A tyrosine on one helix of the sulfurtransferase TusB stood out in the site covered by this 68-residue minibinder. It belonged to a largely hydrophobic stretch of the target's surface, with acidic side chains nearby.

Target sequence: MLYIINKSHTDNLALSKCLQTASATDVVLLIEHAVYAALELSQSPLTAMAGSAVTVYALSPDMQARGVQQAACLDFIQYVDYAGFVELVAANQPIRSCF

Starting binder: SRYFNQAVRDYLGYPQNQAIKNRGDAGKVASYKQKARDFAGAAKKKLGDKDLAMVAKIDQMMKEIEAL

Here is the predicted structure of the unmutated complex.
Amino acid sequence: MLYIINKSHTDNLALSKCLQTASATDVVLLIEHAVYAALELSQSPLTAMAGSAVTVYALSPDMQARGVQQAACLDFIQYVDYAGFVELVAANQPIRSCF
Amino acid sequence: SRYFNQAVRDYLGYPQNQAIKNRGDAGKVASYKQKARDFAGAAKKKLGDKDLAMVAKIDQMMKEIEAL
């Protein structure tokens, strides 16, 4: 399953709730304000996902728009552009948008 | 397939709804239109000629979004 999260982990519980239901083959994609959860020092729920089989992506155009630098992110975060976003949608079904 | 097509409609619907909500802010409207263009362009490249009906749906949705 692909979980798409668009709200900051500081404003909303959507990311925390999706992580409670995510399994080892699931994928999480952070877009919009949710990209702040990739920051190592953000008190992110993702901190507990180190060593997990759940794969976490962040949309790099949304990171660039917000000044989120990859060097400041948790080391297991992966990055996609819009072409990669569409590939995740095509490859990881069903999809849950937590907007 | 069915899940892919639904996800494309959902993600194009999202920036469309955000543009409508922010219609008094031309900068935000332009930003959401651009996000829709970028996603739609990538989705059409993935589809190619394999699903011309879905390409036509994407084009129709983008026509509506561009008119906002």

Structures and outcomes alike were computed, so a prediction of the interface, not an assay, settled each comparison.

The tyrosine was target Y82. From the binder's second helix, D38, F39 and A42 rested against it, while K35 hydrogen-bonded to it and formed salt bridges with target E32 and D62. Farther along, binder K46 paired with target E87. On the binder's first helix, Y3 lay against target Q93 and P94, F4 against V86, V89 and A90, Y11 against I31 and F85, and Y14 against E32 and F99. Each candidate was made from the best design so far, the incumbent.

The first candidate combined R9→V and G13→L in the first helix and came out ahead in the prediction. Neither position kept a steady contact with TusB before or after, so the contacts did not explain the gain. Leucine favors a helix more than glycine does and may have steadied the fold, although the substitutions were not tested separately. Both were carried forward.

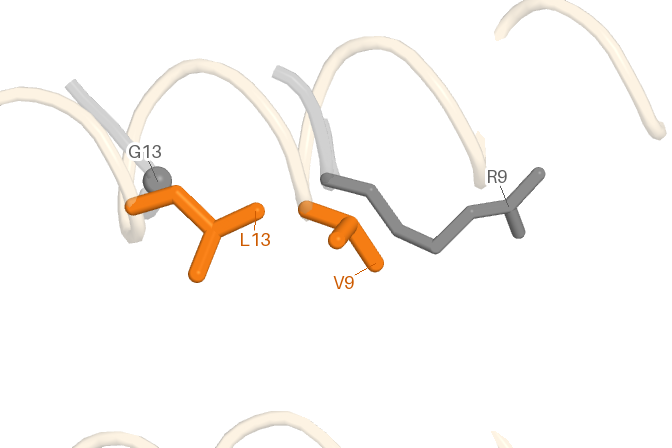
Binder substitutions R9→V and G13→L, with old side chains gray and new ones orange; target residues, blue in close-ups, were too distant to be drawn. These views use one predicted model apiece and draw its polar contacts as dashes; the text goes by what most predictions agree on, which may be fewer bonds.

Pairing Y11→F with F39→Q brought a large predicted loss. In the incumbent, binder Y11 touched target I4, F85 and F99 and hydrogen-bonded to S97, while binder F39 sat against target Y82, F85 and V86. The candidate could not be placed with confidence. It had lost a hydroxyl and put a polar amide into a hydrophobic patch, and either could have been responsible.

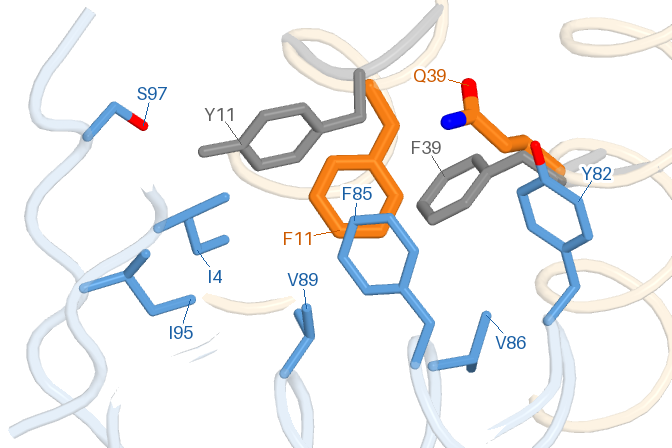
Y11→F and F39→Q laid onto the incumbent's pose, with target I4, Y82, F85, V86, V89, I95 and S97.

With S1→H and D38→I, the binder fell far behind in the prediction. S1, at its N-terminus, had only grazed target Q93, and D38 had leaned on target Y82. No reliable pose emerged. Isoleucine might seem a reasonable neighbor for an aromatic ring, but its branched shape may have fitted poorly here; the histidine's share remained unknown.

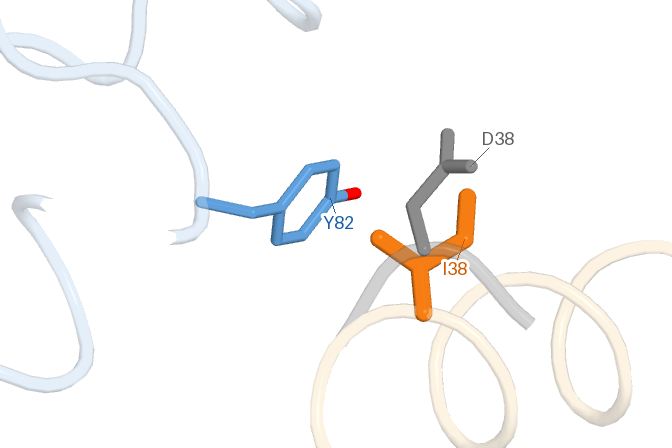
Binder D38→I beside target Y82.

K21→E, alone in the first helix, was predicted to bind more tightly. Neither lysine nor glutamate made a lasting contact with the target. The charge reversal may have improved the electrostatics within the binder, though nothing at the interface established that. This candidate became the incumbent.

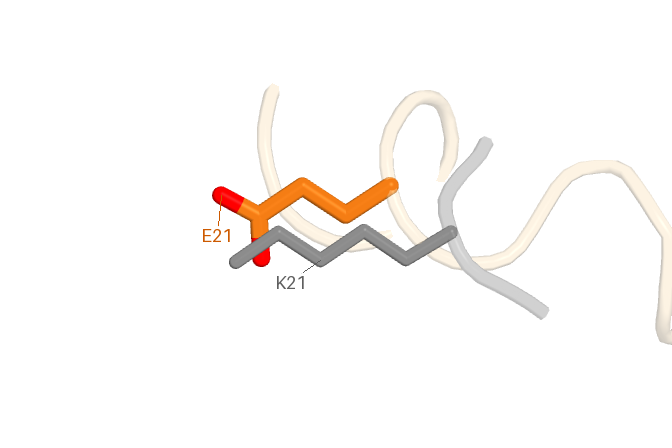
Binder K21→E, with no target residue near enough to be drawn.

F39→I and K46→Y, both in the second helix, were expected to reduce affinity sharply. Binder F39 had spread its ring across target Y82, F85 and V86, and binder K46 had lain along V86 while forming a salt bridge with E87. The new complex was too uncertain to read. Isoleucine offers less surface than phenylalanine and tyrosine carries no positive charge, so both interactions may have suffered.

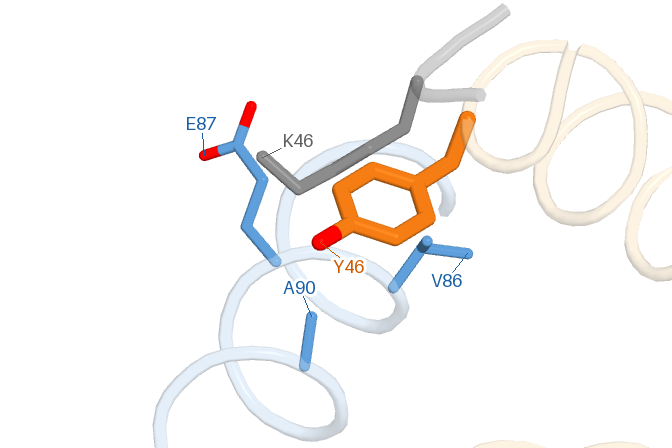
Binder K46→Y with target V86, E87 and A90.

A candidate carrying K35→F and D38→W also came out far behind in the prediction. Binder K35 had touched target E32, paired with D62 and hydrogen-bonded to Y82, the same ring that binder D38 rested on. No dependable arrangement was found for the candidate. Its large aromatics removed the charge pairing and may have crowded the target tyrosine.

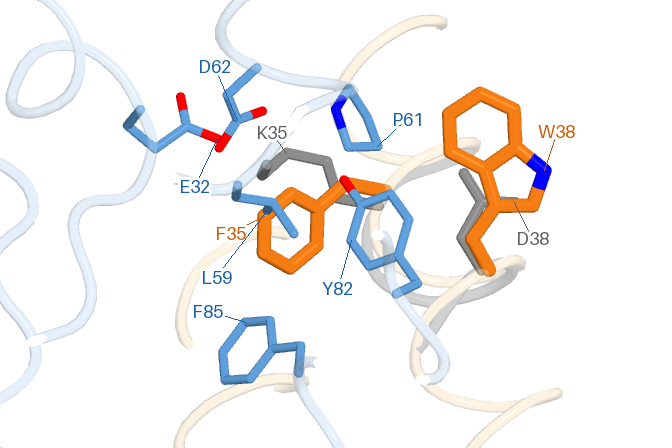
Binder K35→F and D38→W among target E32, L59, P61, D62, Y82 and F85.

F4→Y together with A42→G produced a steep predicted loss. Binder F4 had occupied the nonpolar surface of target V86, V89 and A90, and binder A42 had fitted against Y82 and V86. Without a trustworthy pose, the cause could only be inferred. The added hydroxyl may have lacked a partner, or glycine may have left a gap and loosened the second helix.

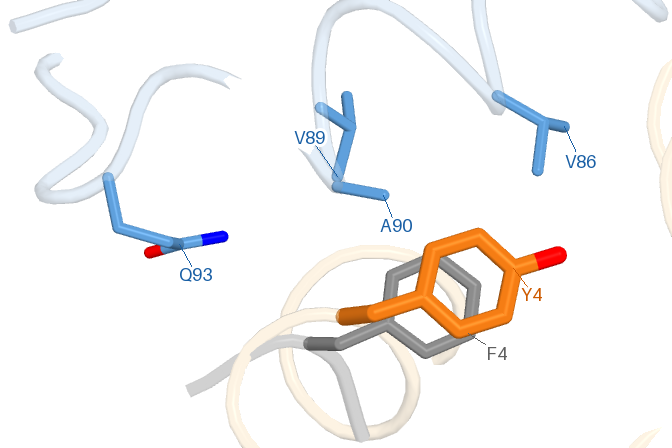
Binder F4→Y with target V86, V89, A90 and Q93.

The combination of Y14→F and D38→I was predicted to bind much more weakly. In the incumbent, binder Y14 hydrogen-bonded to target N6 and E32 and lay against E32 and F99. Phenylalanine kept the ring without the hydroxyl, and the binder's placement became uncertain. D38→I, next to target Y82, had now appeared in two losing candidates, but neither isolated its effect.

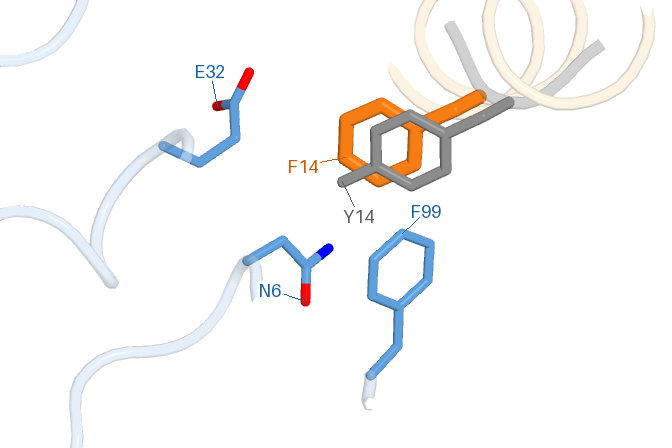
Binder Y14→F with target N6, E32 and F99.

P15→N in the first helix and A43→V in the second gave a large predicted gain. Binder position 15 had no steady target contact in either form, but replacing proline may have relieved strain in the helix. At position 43, alanine had scarcely reached target V86, whereas the larger valine packed against it.

Elsewhere, binder S1 gained a hydrogen bond to target Q93, Y3 gained contact with P94, and A7 met I95. Binder Y14 gave up its hydrogen bonds to target N6 and E32, and binder K35 stopped packing against E32, although their charges paired. The credit could not be divided between the substitutions, and both entered the incumbent.

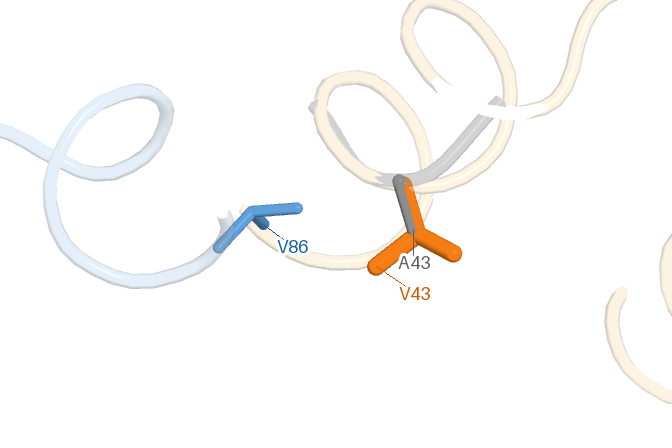
Binder A43→V beside target V86.

K35→E with K46→T was expected to reduce affinity greatly. Binder K35 had formed salt bridges with target E32 and D62, despite the nearby positive charge of R66, and binder K46 had paired with E87 while lying along V86 and A90. The candidate had no convincing pose. Glutamate would probably be repelled by the acidic pair, and the short, neutral threonine could not replace the other salt bridge.

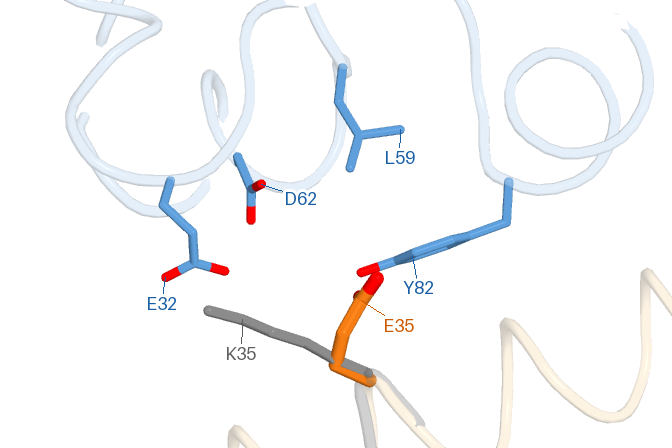
K35→E laid onto the incumbent's pose, with target E32, L59, D62 and Y82.

Y11→V and A42→D left the next candidate far behind in the prediction. Binder Y11 had nestled among target I31, Y82, F85 and F99, and binder A42 had sat close against Y82. The new contacts could not be determined. Valine was probably too small to fill the tyrosine's place, and aspartate may have forced a charge into a space suited to a methyl group.

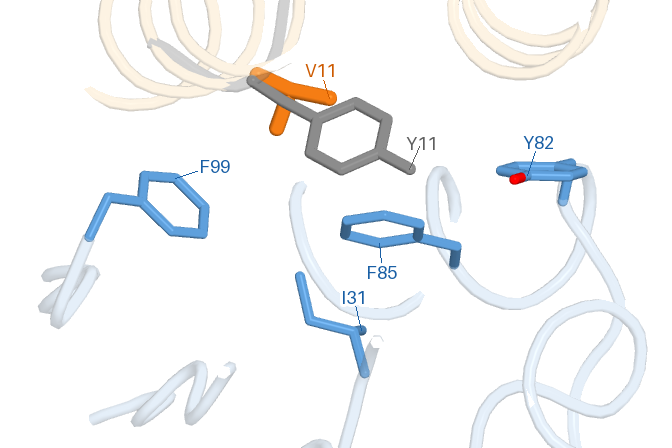
Y11→V overlaid on the incumbent's pose, with target I31, Y82, F85 and F99.

Introducing K35→L and D38→L led to a large predicted loss. This time the binder settled into a shifted pose. Its L38 still touched target Y82, but L35 lay against I31, F85 and F99 instead of pairing with E32 and D62. Binder Y11 picked up target I4 and V89, and A7 reached Q93, while binder S1 and Y3 lost their hold on the loop at Q93 and P94. The new hydrophobic contacts apparently did not repay the lost salt bridges and loop contacts.

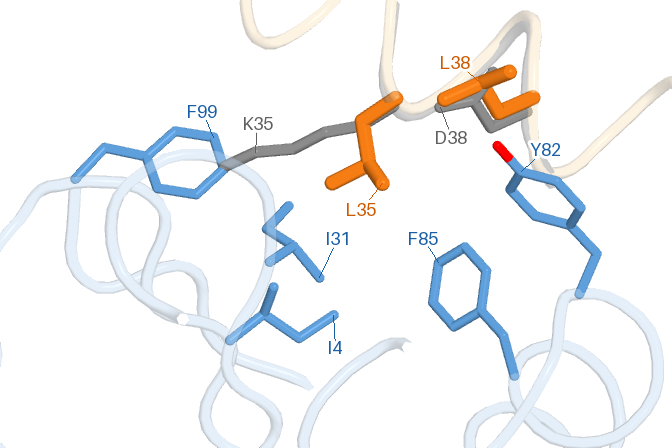
K35→L and D38→L, with the old binder laid onto the new pose beside target I4, I31, Y82, F85 and F99.

The candidate with F4→I and D10→A was predicted to bind far more weakly. Both positions lay in the first helix, where binder F4 had covered target V86, V89 and A90 and binder D10 had only brushed F99. No pose was reliable enough to interpret. The old contacts made loss of the ring the likelier cause, though this pair could not prove it.

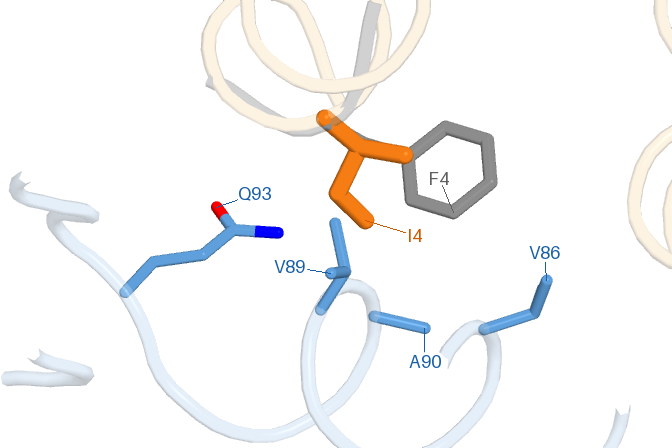
F4→I laid onto the incumbent's pose, with target V86, V89, A90 and Q93.

Y3→H came out about level in the prediction. Binder Y3 had rested on target Q93 and P94, and the smaller histidine ring kept only Q93. That suggested some tolerance at this end of the first helix, with the contact to P94 adding little by itself. The incumbent kept its tyrosine.

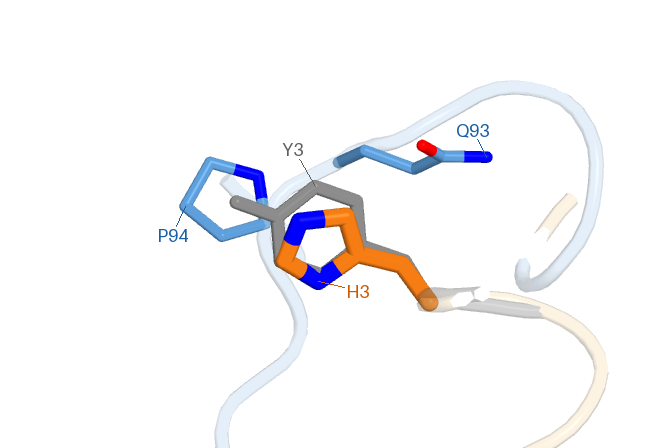
Binder Y3→H with target Q93 and P94.

On its own, F4→I caused a large predicted loss. The isoleucine still touched target V89 and A90 but no longer reached V86. Binder A7 gained contact with target V89, while binder Y3 slipped off P94. This substitution was therefore costly even without D10→A, which implied that hydrophobicity was not enough and that the reach or flat shape of phenylalanine mattered.

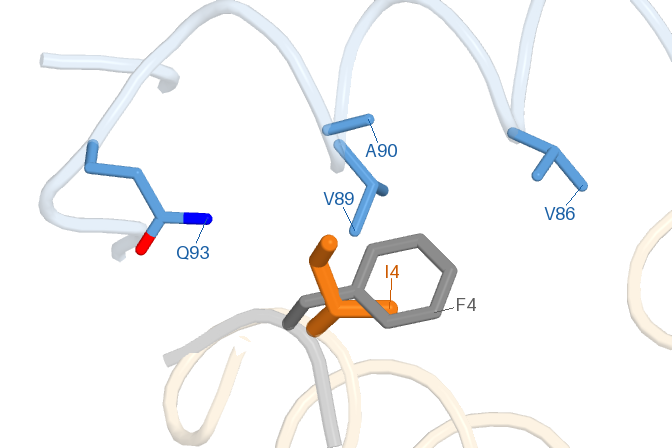
Binder F4→I beside target V86, V89, A90 and Q93.

F4→R, at the same position, was expected to reduce affinity severely. Where phenylalanine had covered target V86, V89 and A90, arginine yielded no credible pose. It had ample length, but its charge was probably unwelcome on that nonpolar surface. Together with the isoleucine result, and in keeping with the earlier pair containing tyrosine, this pointed to a preference for a nonpolar ring.

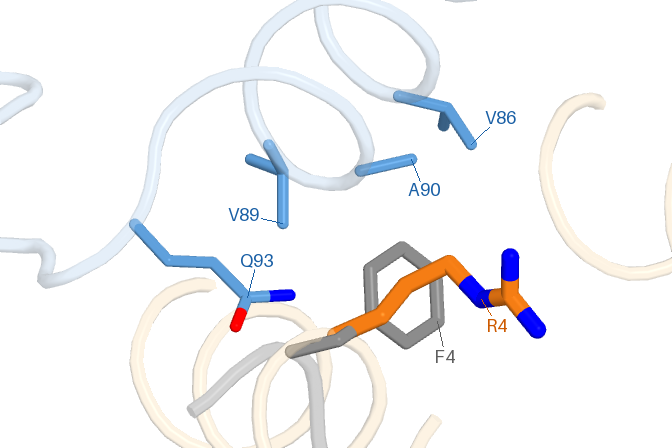
Binder F4→R with target V86, V89, A90 and Q93.

Y14→Q and F39→M together landed far behind in the prediction. Binder Y14 had lain against target E32 and F99, and binder F39 against Y82, F85 and V86. The candidate's position on the target was unresolved. Both substitutions traded a rigid ring for a flexible chain, which may have weakened packing against the target's aromatics even though methionine is hydrophobic.

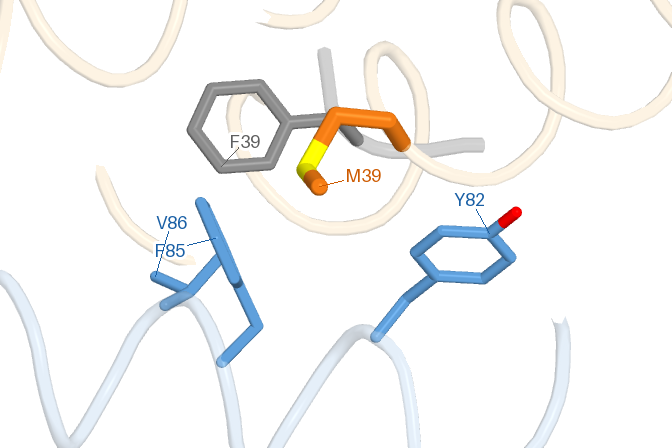
Binder F39→M with target Y82, F85 and V86.

The single substitution Y14→E was predicted to bind much more weakly. The glutamate stayed against target E32, bringing like charges together, and lost the tyrosine's contact with F99. Other packing rearranged: binder Y3, A7 and Y11 gained target I95, V89 and L59 respectively, while binder A7, V43 and K46 lost I95, V86 and A90. Repulsion and the missing ring were both plausible causes.

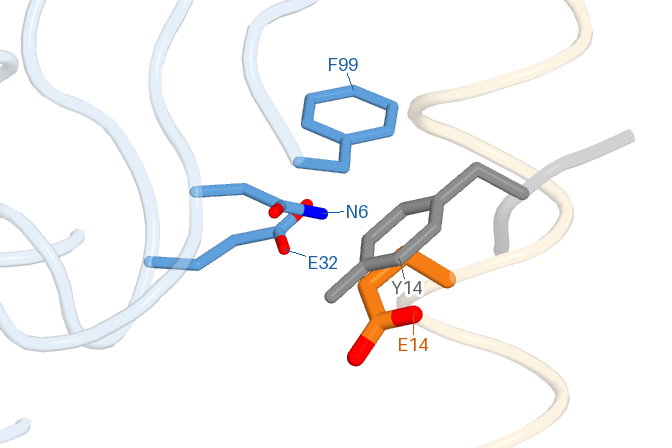
Binder Y14→E with target N6, E32 and F99.

The best design overall was the incumbent carrying R9→V, G13→L, P15→N, K21→E and A43→V. It came out far ahead of the starting binder in the prediction, with a confidently modelled interface.

Final binder: SRYFNQAVVDYLLYNQNQAIENRGDAGKVASYKQKARDFAGAVKKKLGDKDLAMVAKIDQMMKEIEAL

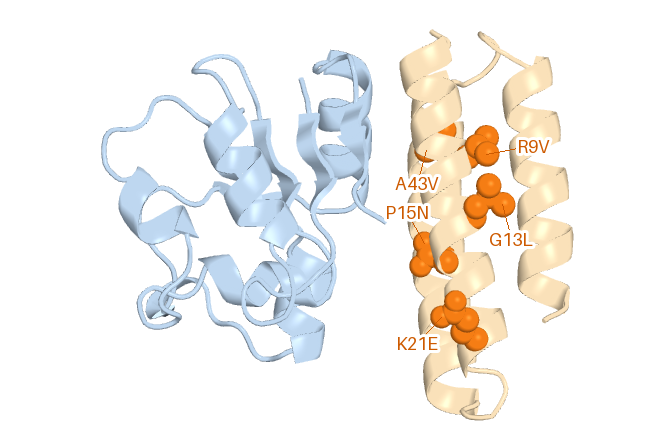
The whole final complex, with the target pale blue, the binder pale orange and the side chains that differ from the start as orange spheres.

The predictions favored a binder that covered TusB's hydrophobic surface with aromatic rings and met its acidic residues with lysines. The clearest evidence came from single substitutions, which supported phenylalanine at binder position 4, over target V86, V89 and A90, and tyrosine rather than an acid at position 14, beside target E32 and F99. Paired substitutions gave less direct support for keeping binder Y11 and F39 around target Y82 and F85, binder D38 and a small A42 against Y82, K35 opposite target E32 and D62, and K46 opposite target E87. Binder position 3 accepted either tyrosine or histidine.

The predicted gains left those side chains in place and came from helical positions without steady target contacts, in one case together with a valine at binder position 43 that reached target V86. The predictions disfavored candidates that shrank the central aromatics, put charge on the nonpolar patch, placed an acid beside target E32, or traded the salt-bridging lysines for hydrophobic residues.